A phenylalanine in a loop beside two helices was the most distinctive residue of this site on a zinc finger DksA/TraR C4-type domain-containing protein from Candidatus Magasanikbacteria. The binder was a nanobody, numbered here sequentially along its chain. All structures and effects were derived by computation and not by experiment.

Target: MNSPLSKEFLADIKKALDEQKTRLTNQLAEFTNKESGTAFPSYGEGEDESAEEVATYDANLQLVDTLNSEMRDVVDSMSRFEKGTYGVCKYCQKPIDEQRLRARPTSSSCVACKKALTQEL

Starting nanobody: QVQLQESGGGSVQAGGSLTLSCAASGYTDNTLAMGWFRQAPGKENEGVAAINGLIDIETYADSVKGRFTISRDNAKDTVYLRMNSLKPEDTAIYYCASRQRGEFTSDISQYWGQGTQVTVSS

Here is the predicted structure of the unmutated complex.
Amino acid sequence: MNSPLSKEFLADIKKALDEQKTRLTNQLAEFTNKESGTAFPSYGEGEDESAEEVATYDANLQLVDTLNSEMRDVVDSMSRFEKGTYGVCKYCQKPIDEQRLRARPTSSSCVACKKALTQEL
Amino acid sequence: QVQLQESGGGSVQAGGSLTLSCAASGYTDNTLAMGWFRQAPGKENEGVAAINGLIDIETYADSVKGRFTISRDNAKDTVYLRMNSLKPEDTAIYYCASRQRGEFTSDISQYWGQGTQVTVSS
Repeated sequence: MNSPLSKEFLADIKKALDEQKTRLTNQLAEFTNKESGTAFPSYGEGEDESAEEVATYDANLQLVDTLNSEMRDVVDSMSRFEKGTYGVCKYCQKPIDEQRLRARPTSSSCVACKKALTQEL
Repeated sequence: QVQLQESGGGSVQAGGSLTLSCAASGYTDNTLAMGWFRQAPGKENEGVAAINGLIDIETYADSVKGRFTISRDNAKDTVYLRMNSLKPEDTAIYYCASRQRGEFTSDISQYWGQGTQVTVSS
């Protein structure tokens, strides 16, 4: 079975992933280079500072979590390129729709498998 | 899920060094970050250091910058905290923590170890 994805499509996707990795790396580095303390939420963080300080800390934690999650997705997708499995559902081994990959280049599962897995919990 | 086991705690005189280890079962593709927290007697829990799950991006509390180093060994699923130039105010129970994402959700969960005591005498 030949891959349904053209070399041109895959090159476009790889370029998008590389660019996303660069952006995420720069954004994450901004948090590690600042004097904001750890980017990891702290238990027992109950000292009442100003409302502005608390809101900023919460927003930073949520942003770092989002950036780390996106970075993991990008790195995993790049690994699939190296293995030659990009665009193949990791569960059923069938091709992932090109439209799904263009909408979300980091997709690792087809719609059917993702739906089944999220319903099973 | 992730289970965390700390080790390496103990007593040391001021100016000394200790290295804490946190062995993680389930250091998986869903691990976003790991880090260390501490709680001194009568004080709130505070973050000490954290490291990204895939790349070596590290953060440190201001009070430990230049003295503590966090690192990770992916082959052993282990995160370390090397503590140099220890001070009496570093005395605390140190906890390892891991932030995990859901496989198919945006939910983030945080898991804790049992803690290891570090005592720095003057």

That phenylalanine, the target's F40, lay against the binder's A33, F37, A50, A97, R99 and Q110. Along the target's helices, the binder's R99 and R101 formed salt bridges with D65 and D73, N52 hydrogen-bonded to N68, and L54 rested on R72 and V75. Each step mutated the template, the best design so far, which was initially this nanobody.

Putting S98→N/I108→P into the binder made its predicted affinity fall steeply. Both positions lay in CDR3, where S98 had only grazed the target's F40 and I108 had leaned on D65. The variant could not be placed reliably on the target. Proline restricts the backbone and may have distorted the loop, although the two mutations were not separated. The template was unchanged.

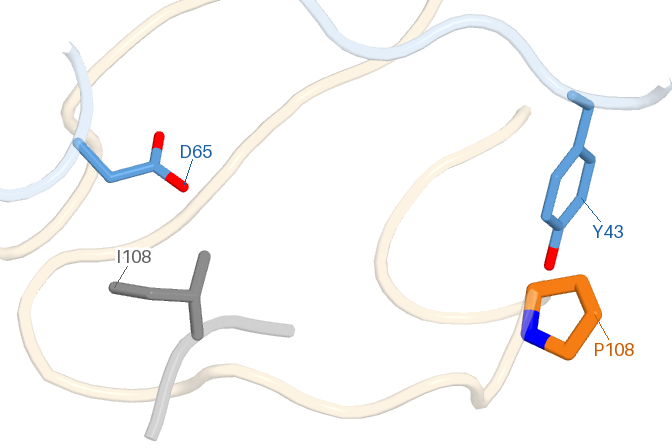
I108→P, overlaid on the earlier design's pose near the target's Y43 and D65, with the old side chain gray, the new one orange and target residues blue. Only one of the repeated predictions is pictured each time, with dashes for its possible hydrogen bonds; only those that persist from model to model count as bonds in the text.

Modeling suggested that, upon R101→K/F104→S, the binder lost affinity, and the pair was dropped. In CDR3, R101 had hydrogen-bonded to the target's S69, lain along R72 and paired with D73, while F104 had covered Y91 and L117. No dependable binding mode emerged. Lysine keeps the charge but lacks arginine's broad array of hydrogen-bond donors, and serine offers little nonpolar surface, so either could have been costly.

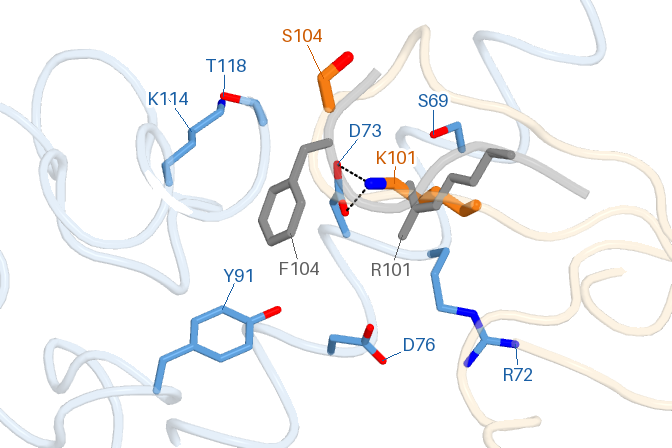
R101→K/F104→S near the target's S69, R72, D73 and Y91.

With A33→Y/I55→V, computed binding stayed about level. The tyrosine in CDR1 kept alanine's contact with the target's F40 and reached A39, and V55 in CDR2 settled on M71, which isoleucine had only brushed. However, the binder's I57 left T32 and its Q110 left F40. Gains and losses may have canceled, and the template stood.

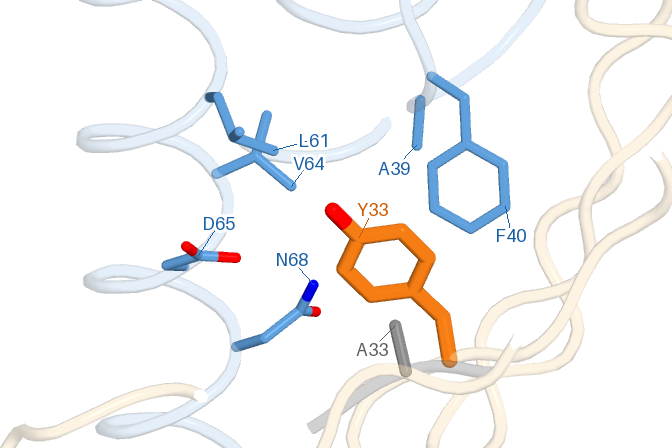
A33→Y beside the target's A39, F40 and N68.

The I57→V/S98→L variant was predicted to bind more loosely than the template and was set aside. I57 in CDR2 had rested on the target's L28 and T32, whereas S98 had scarcely met F40. Valine might have been too short to preserve that packing, but with no trustworthy model of the complex, the cause remained open.

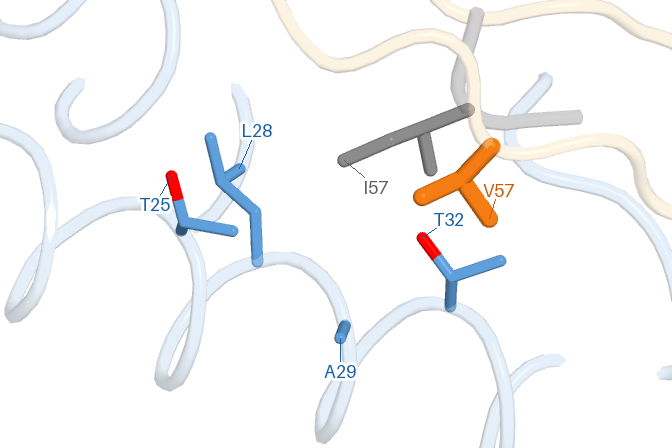
I57→V near the target's L28, A29 and T32.

In the A33→I/I57→K variant, the modeled interaction was strengthened. I33 presented a larger hydrocarbon surface to the target's F40, a natural match for an aromatic ring. K57 kept the contact with T32 and gave up L28, which the binder's I55 took over, while its L54 gained N68. The benefit could have come from either mutation or from this resettling of CDR2. Both were carried into the new template.

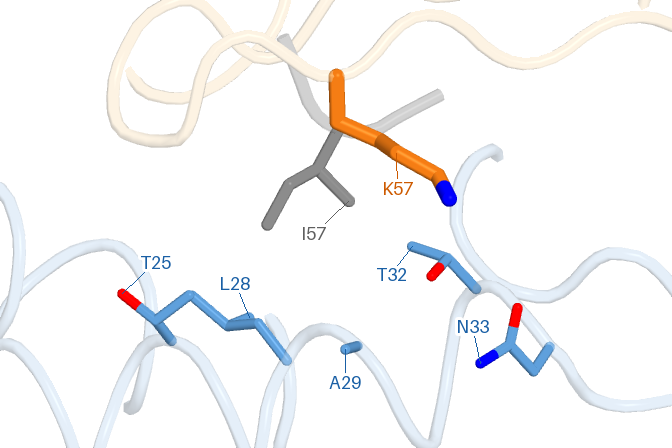
I57→K near the target's L28, A29, T32 and N33.

As a result of L32→F/I108→T, much of the predicted affinity was lost, and neither mutation was kept at this step. L32 in CDR1 had lain against the target's N68, and I108 against D65. The variant had no convincing placement, so it was unclear whether the bulkier ring or the smaller, more polar threonine was responsible.

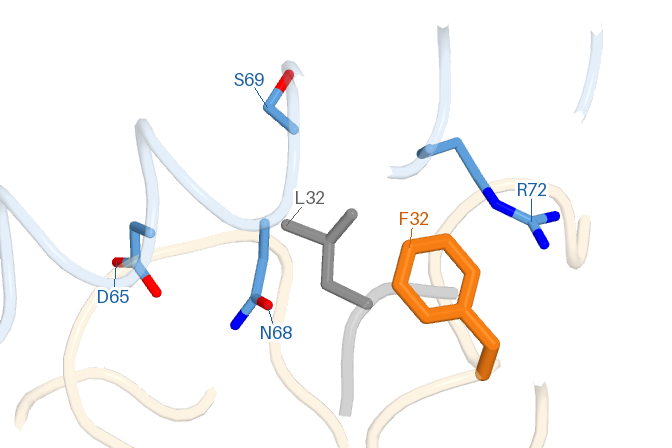
L32→F, overlaid on the earlier design's pose near the target's N68, S69 and R72.

Introducing L32→F/F104→Y raised the predicted affinity, and this variant became the template. F32 extended from the target's N68 to S69 and R72, plausibly because a flat ring can lie along a helix and against an arginine. The binder's I33 also gained A39, and its K57 gained A29. Y104 retained only L117 of the former contacts with Y91, L117, T118 and L121, and the binder's E103 lost its bonds to K90 and Y91. F32 was evidently acceptable in this company, which cast suspicion on I108→T in the preceding step.

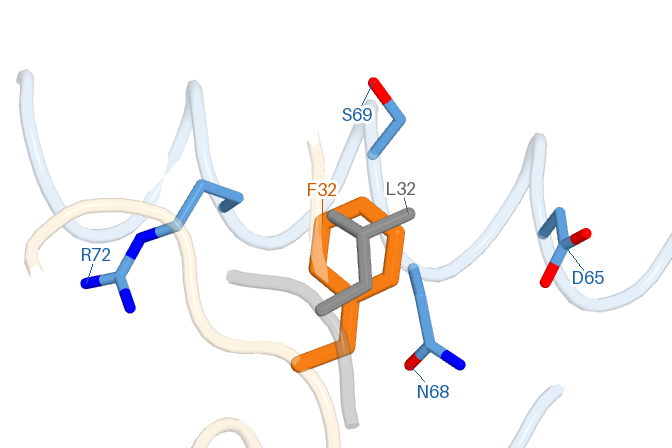
L32→F beside the target's N68, S69 and R72.

Modeling indicated that, upon K57→L/I108→T, the binder lost a great deal of affinity. L57 lay on the target's T32 where lysine had lain on A29, and the binder's F32 slipped off R72. T108 still touched D65, so merely reaching that residue was apparently not enough. This was another large loss involving threonine at 108, though again with a companion mutation. The template was retained.

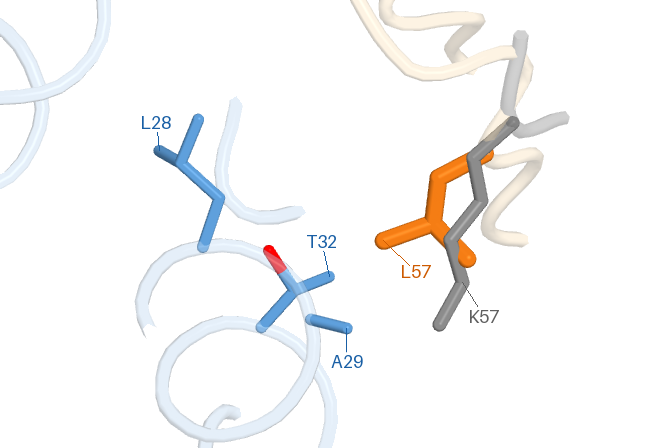
K57→L near the target's L28, A29 and T32.

With I33→L/T59→Y, computed binding went down sharply, and the pair was discarded. T59 in CDR2 had fitted against the target's T38 and A39, hydrogen-bonding to the A39 backbone. Y59 lost that bond and lay instead on N33, S36 and G37, while L33 kept F40 but exchanged A39 for G37. The binder's A50 also moved from F40 to G37, and its F32 lost S69 and R72. The new side chains seemed to have shifted the target's loop out of register with the binder.

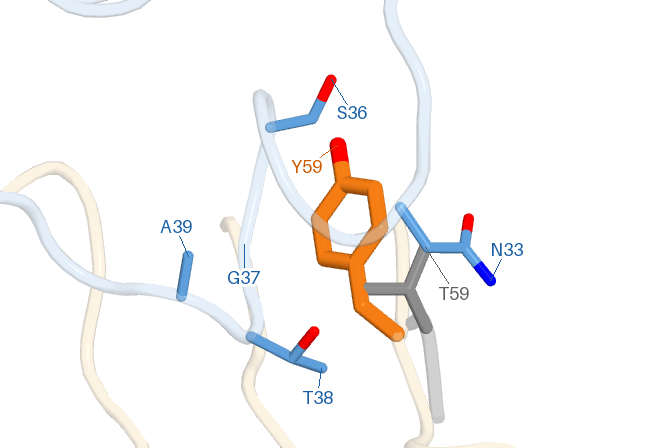
T59→Y near the target's N33, S36, G37, T38 and A39.

The G53→I/S98→R variant was predicted to bind more tightly, and it became the template. G53 in CDR2 had made no lasting contact, and isoleucine only skimmed the target's R72. R98 was as marginal to F40 as serine had been, and the binder's T59 lost its packing on A39 while keeping the hydrogen bond. The contacts did not explain the gain, although an effect on the shape of the binder's loops was conceivable.

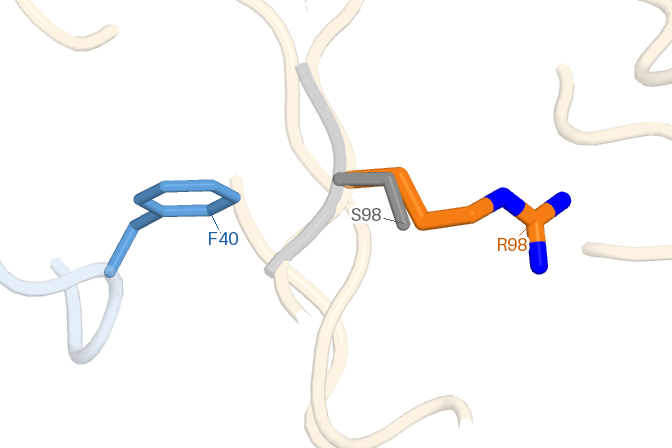
S98→R near the target's F40.

In the T59→D/Y104→F variant, the modeled interaction was greatly weakened, with no reliable arrangement of the complex. T59 had lain on the target's T38 and bonded to the A39 backbone, and Y104 in this template touched Y91 and L117. Since phenylalanine at 104 had been compatible with earlier templates, the likelier cause was aspartate, which removed a methyl group and brought a charge up to the target's loop. The template stayed as it was.

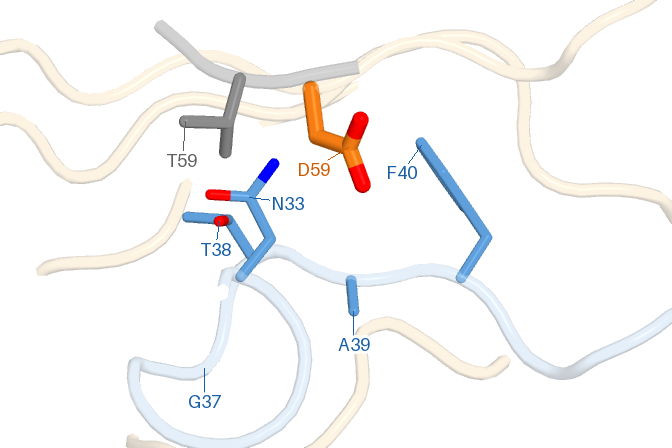
T59→D near the target's G37, T38, A39 and F40.

As a result of D29→N/R98→Y, some predicted affinity was lost, and the pair was not adopted. Old and new residues alike made only glancing contact, position 29 in CDR1 with the target's R72 and position 98 with F40. The binder's I33 lost A39, but this hardly accounted for the result. D29 had lain near the like-charged D76 of the target in the starting design, yet neutralizing it brought no net benefit in this pairing.

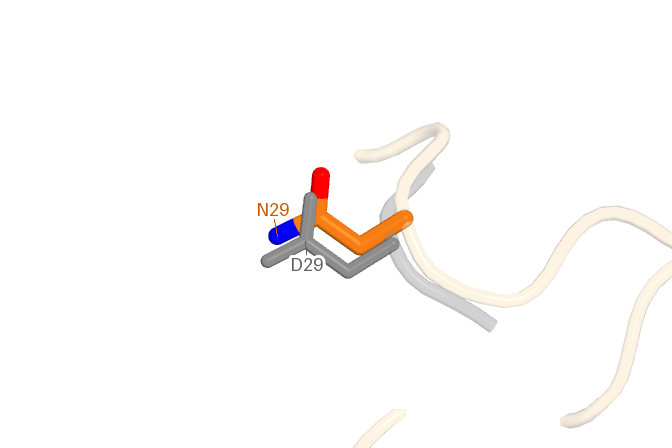
D29→N, with no target residue close enough to be drawn.

Putting L54→W/K57→L into the binder lowered its expected affinity markedly and left its position on the target uncertain. L54 had nestled among the target's N68, M71, R72 and V75, while K57 had lain on A29 and hydrogen-bonded to its backbone. Tryptophan may have been too large for that patch, and a leucine side chain cannot donate a hydrogen bond. Neither was carried forward.

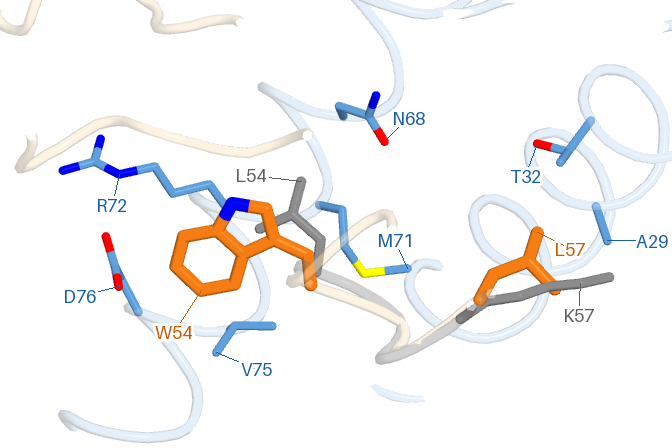
L54→W/K57→L near the target's A29, N68, M71, R72 and V75.

Modeling suggested that, upon N52→R/R98→P, the binder lost much of its affinity. N52 in CDR2 had hydrogen-bonded to the target's N68, whereas R98 had been peripheral to F40. No credible complex was obtained. Arginine may have overshot a partner suited to a short amide, or proline may have deformed the base of CDR3 next to R99. The template was kept.

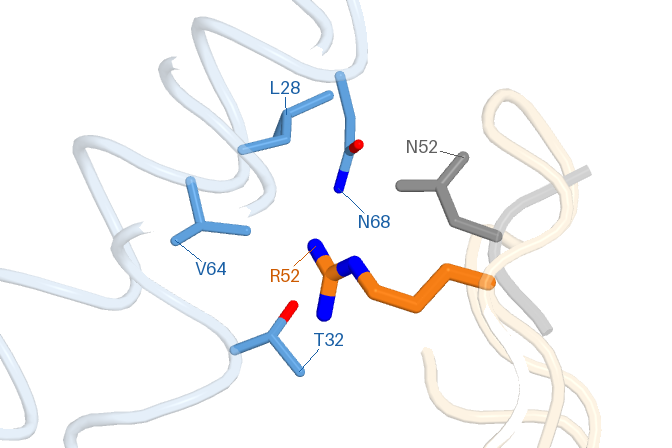
N52→R near the target's L28, T32, V64 and N68.

With L54→F/I108→V, computed binding dropped substantially, so the template remained. F54 touched the same target residues as leucine, N68, M71, R72 and V75, and V108 still met D65. The changes lay nearby: the binder's I55 and K57 moved onto T32, K57 lost both its packing and its hydrogen bond at A29, and T59 lost T38. The larger ring may have displaced the rest of CDR2.

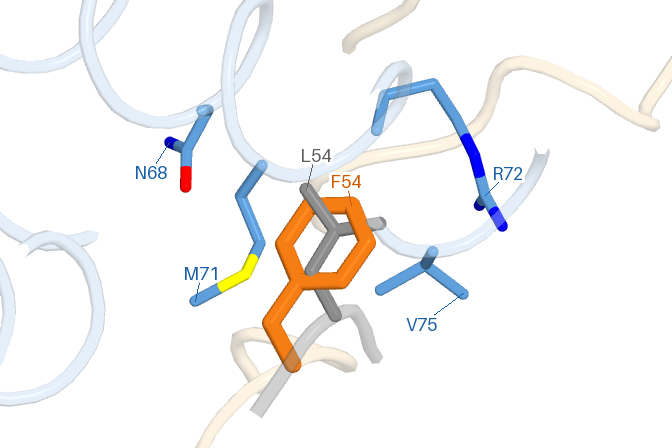
L54→F among the target's N68, M71, R72 and V75.

The T31→I/L54→F variant was predicted to bind far more loosely than the template and was not retained. In CDR1, the backbone of T31 had hydrogen-bonded to the target's R72. I31 only brushed that residue, and the binder's D29 backbone took up the bond. F54 again kept leucine's partners, and again K57 left A29, this time for T32 and N33, while T59 left T38. The same displacement with different companion mutations pointed to F54 as the probable cause.

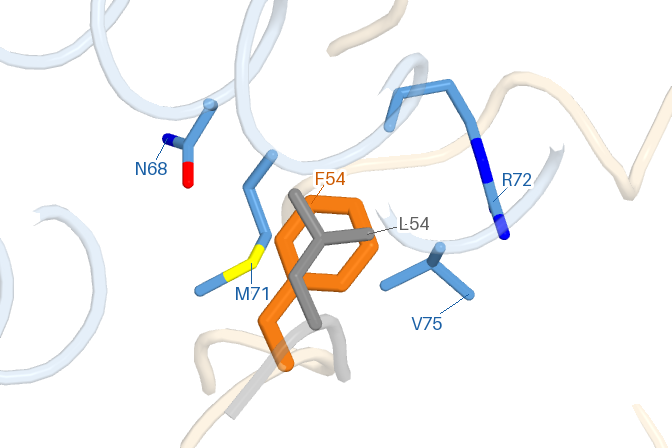
L54→F, in the variant also carrying T31→I, among the target's N68, M71, R72 and V75.

The best design overall therefore carried L32→F/A33→I/G53→I/I57→K/S98→R/F104→Y. Its interface was modeled with confidence, and it was predicted to bind far better than the starting nanobody.

Final nanobody: QVQLQESGGGSVQAGGSLTLSCAASGYTDNTFIMGWFRQAPGKENEGVAAINILIDKETYADSVKGRFTISRDNAKDTVYLRMNSLKPEDTAIYYCARRQRGEYTSDISQYWGQGTQVTVSS

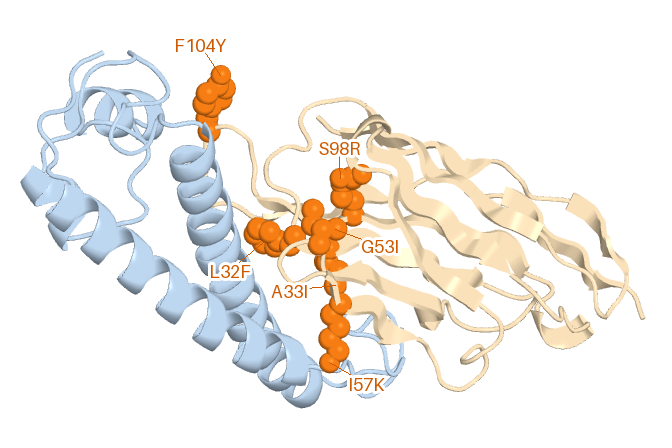
The whole final complex, with the target pale blue, the binder pale orange and side chains that differ from the start as orange spheres.

The predictions favored a binder that enclosed the target's F40 in a largely nonpolar cradle of I33, F37, A50 and A97, bordered by R99 and Q110. Along the helices they favored arginines at binder positions 99 and 101 opposite D65 and D73, a short amide at 52 for N68, and an aromatic ring at 32 across N68, S69 and R72. In CDR2 the preferred set was leucine at 54 against M71 and V75, isoleucine at 55 against L28, lysine at 57 reaching the A29 backbone, and threonine at 59 bonding to the A39 backbone. In CDR3 it included isoleucine at 108 on D65 and an aromatic residue at 104 on Y91 and L117. I53 and R98 accompanied a gain without a clear role at the interface.

Because mutations came in pairs, recurring patterns were the firmest guide to what to avoid. The predictions disfavored aromatic bulk at 54, leucine in place of K57, tyrosine or aspartate at 59, proline at 98, and any of the replacements tried for I108. A new side chain that kept its own partners could still be unfavorable if its neighbors lost theirs.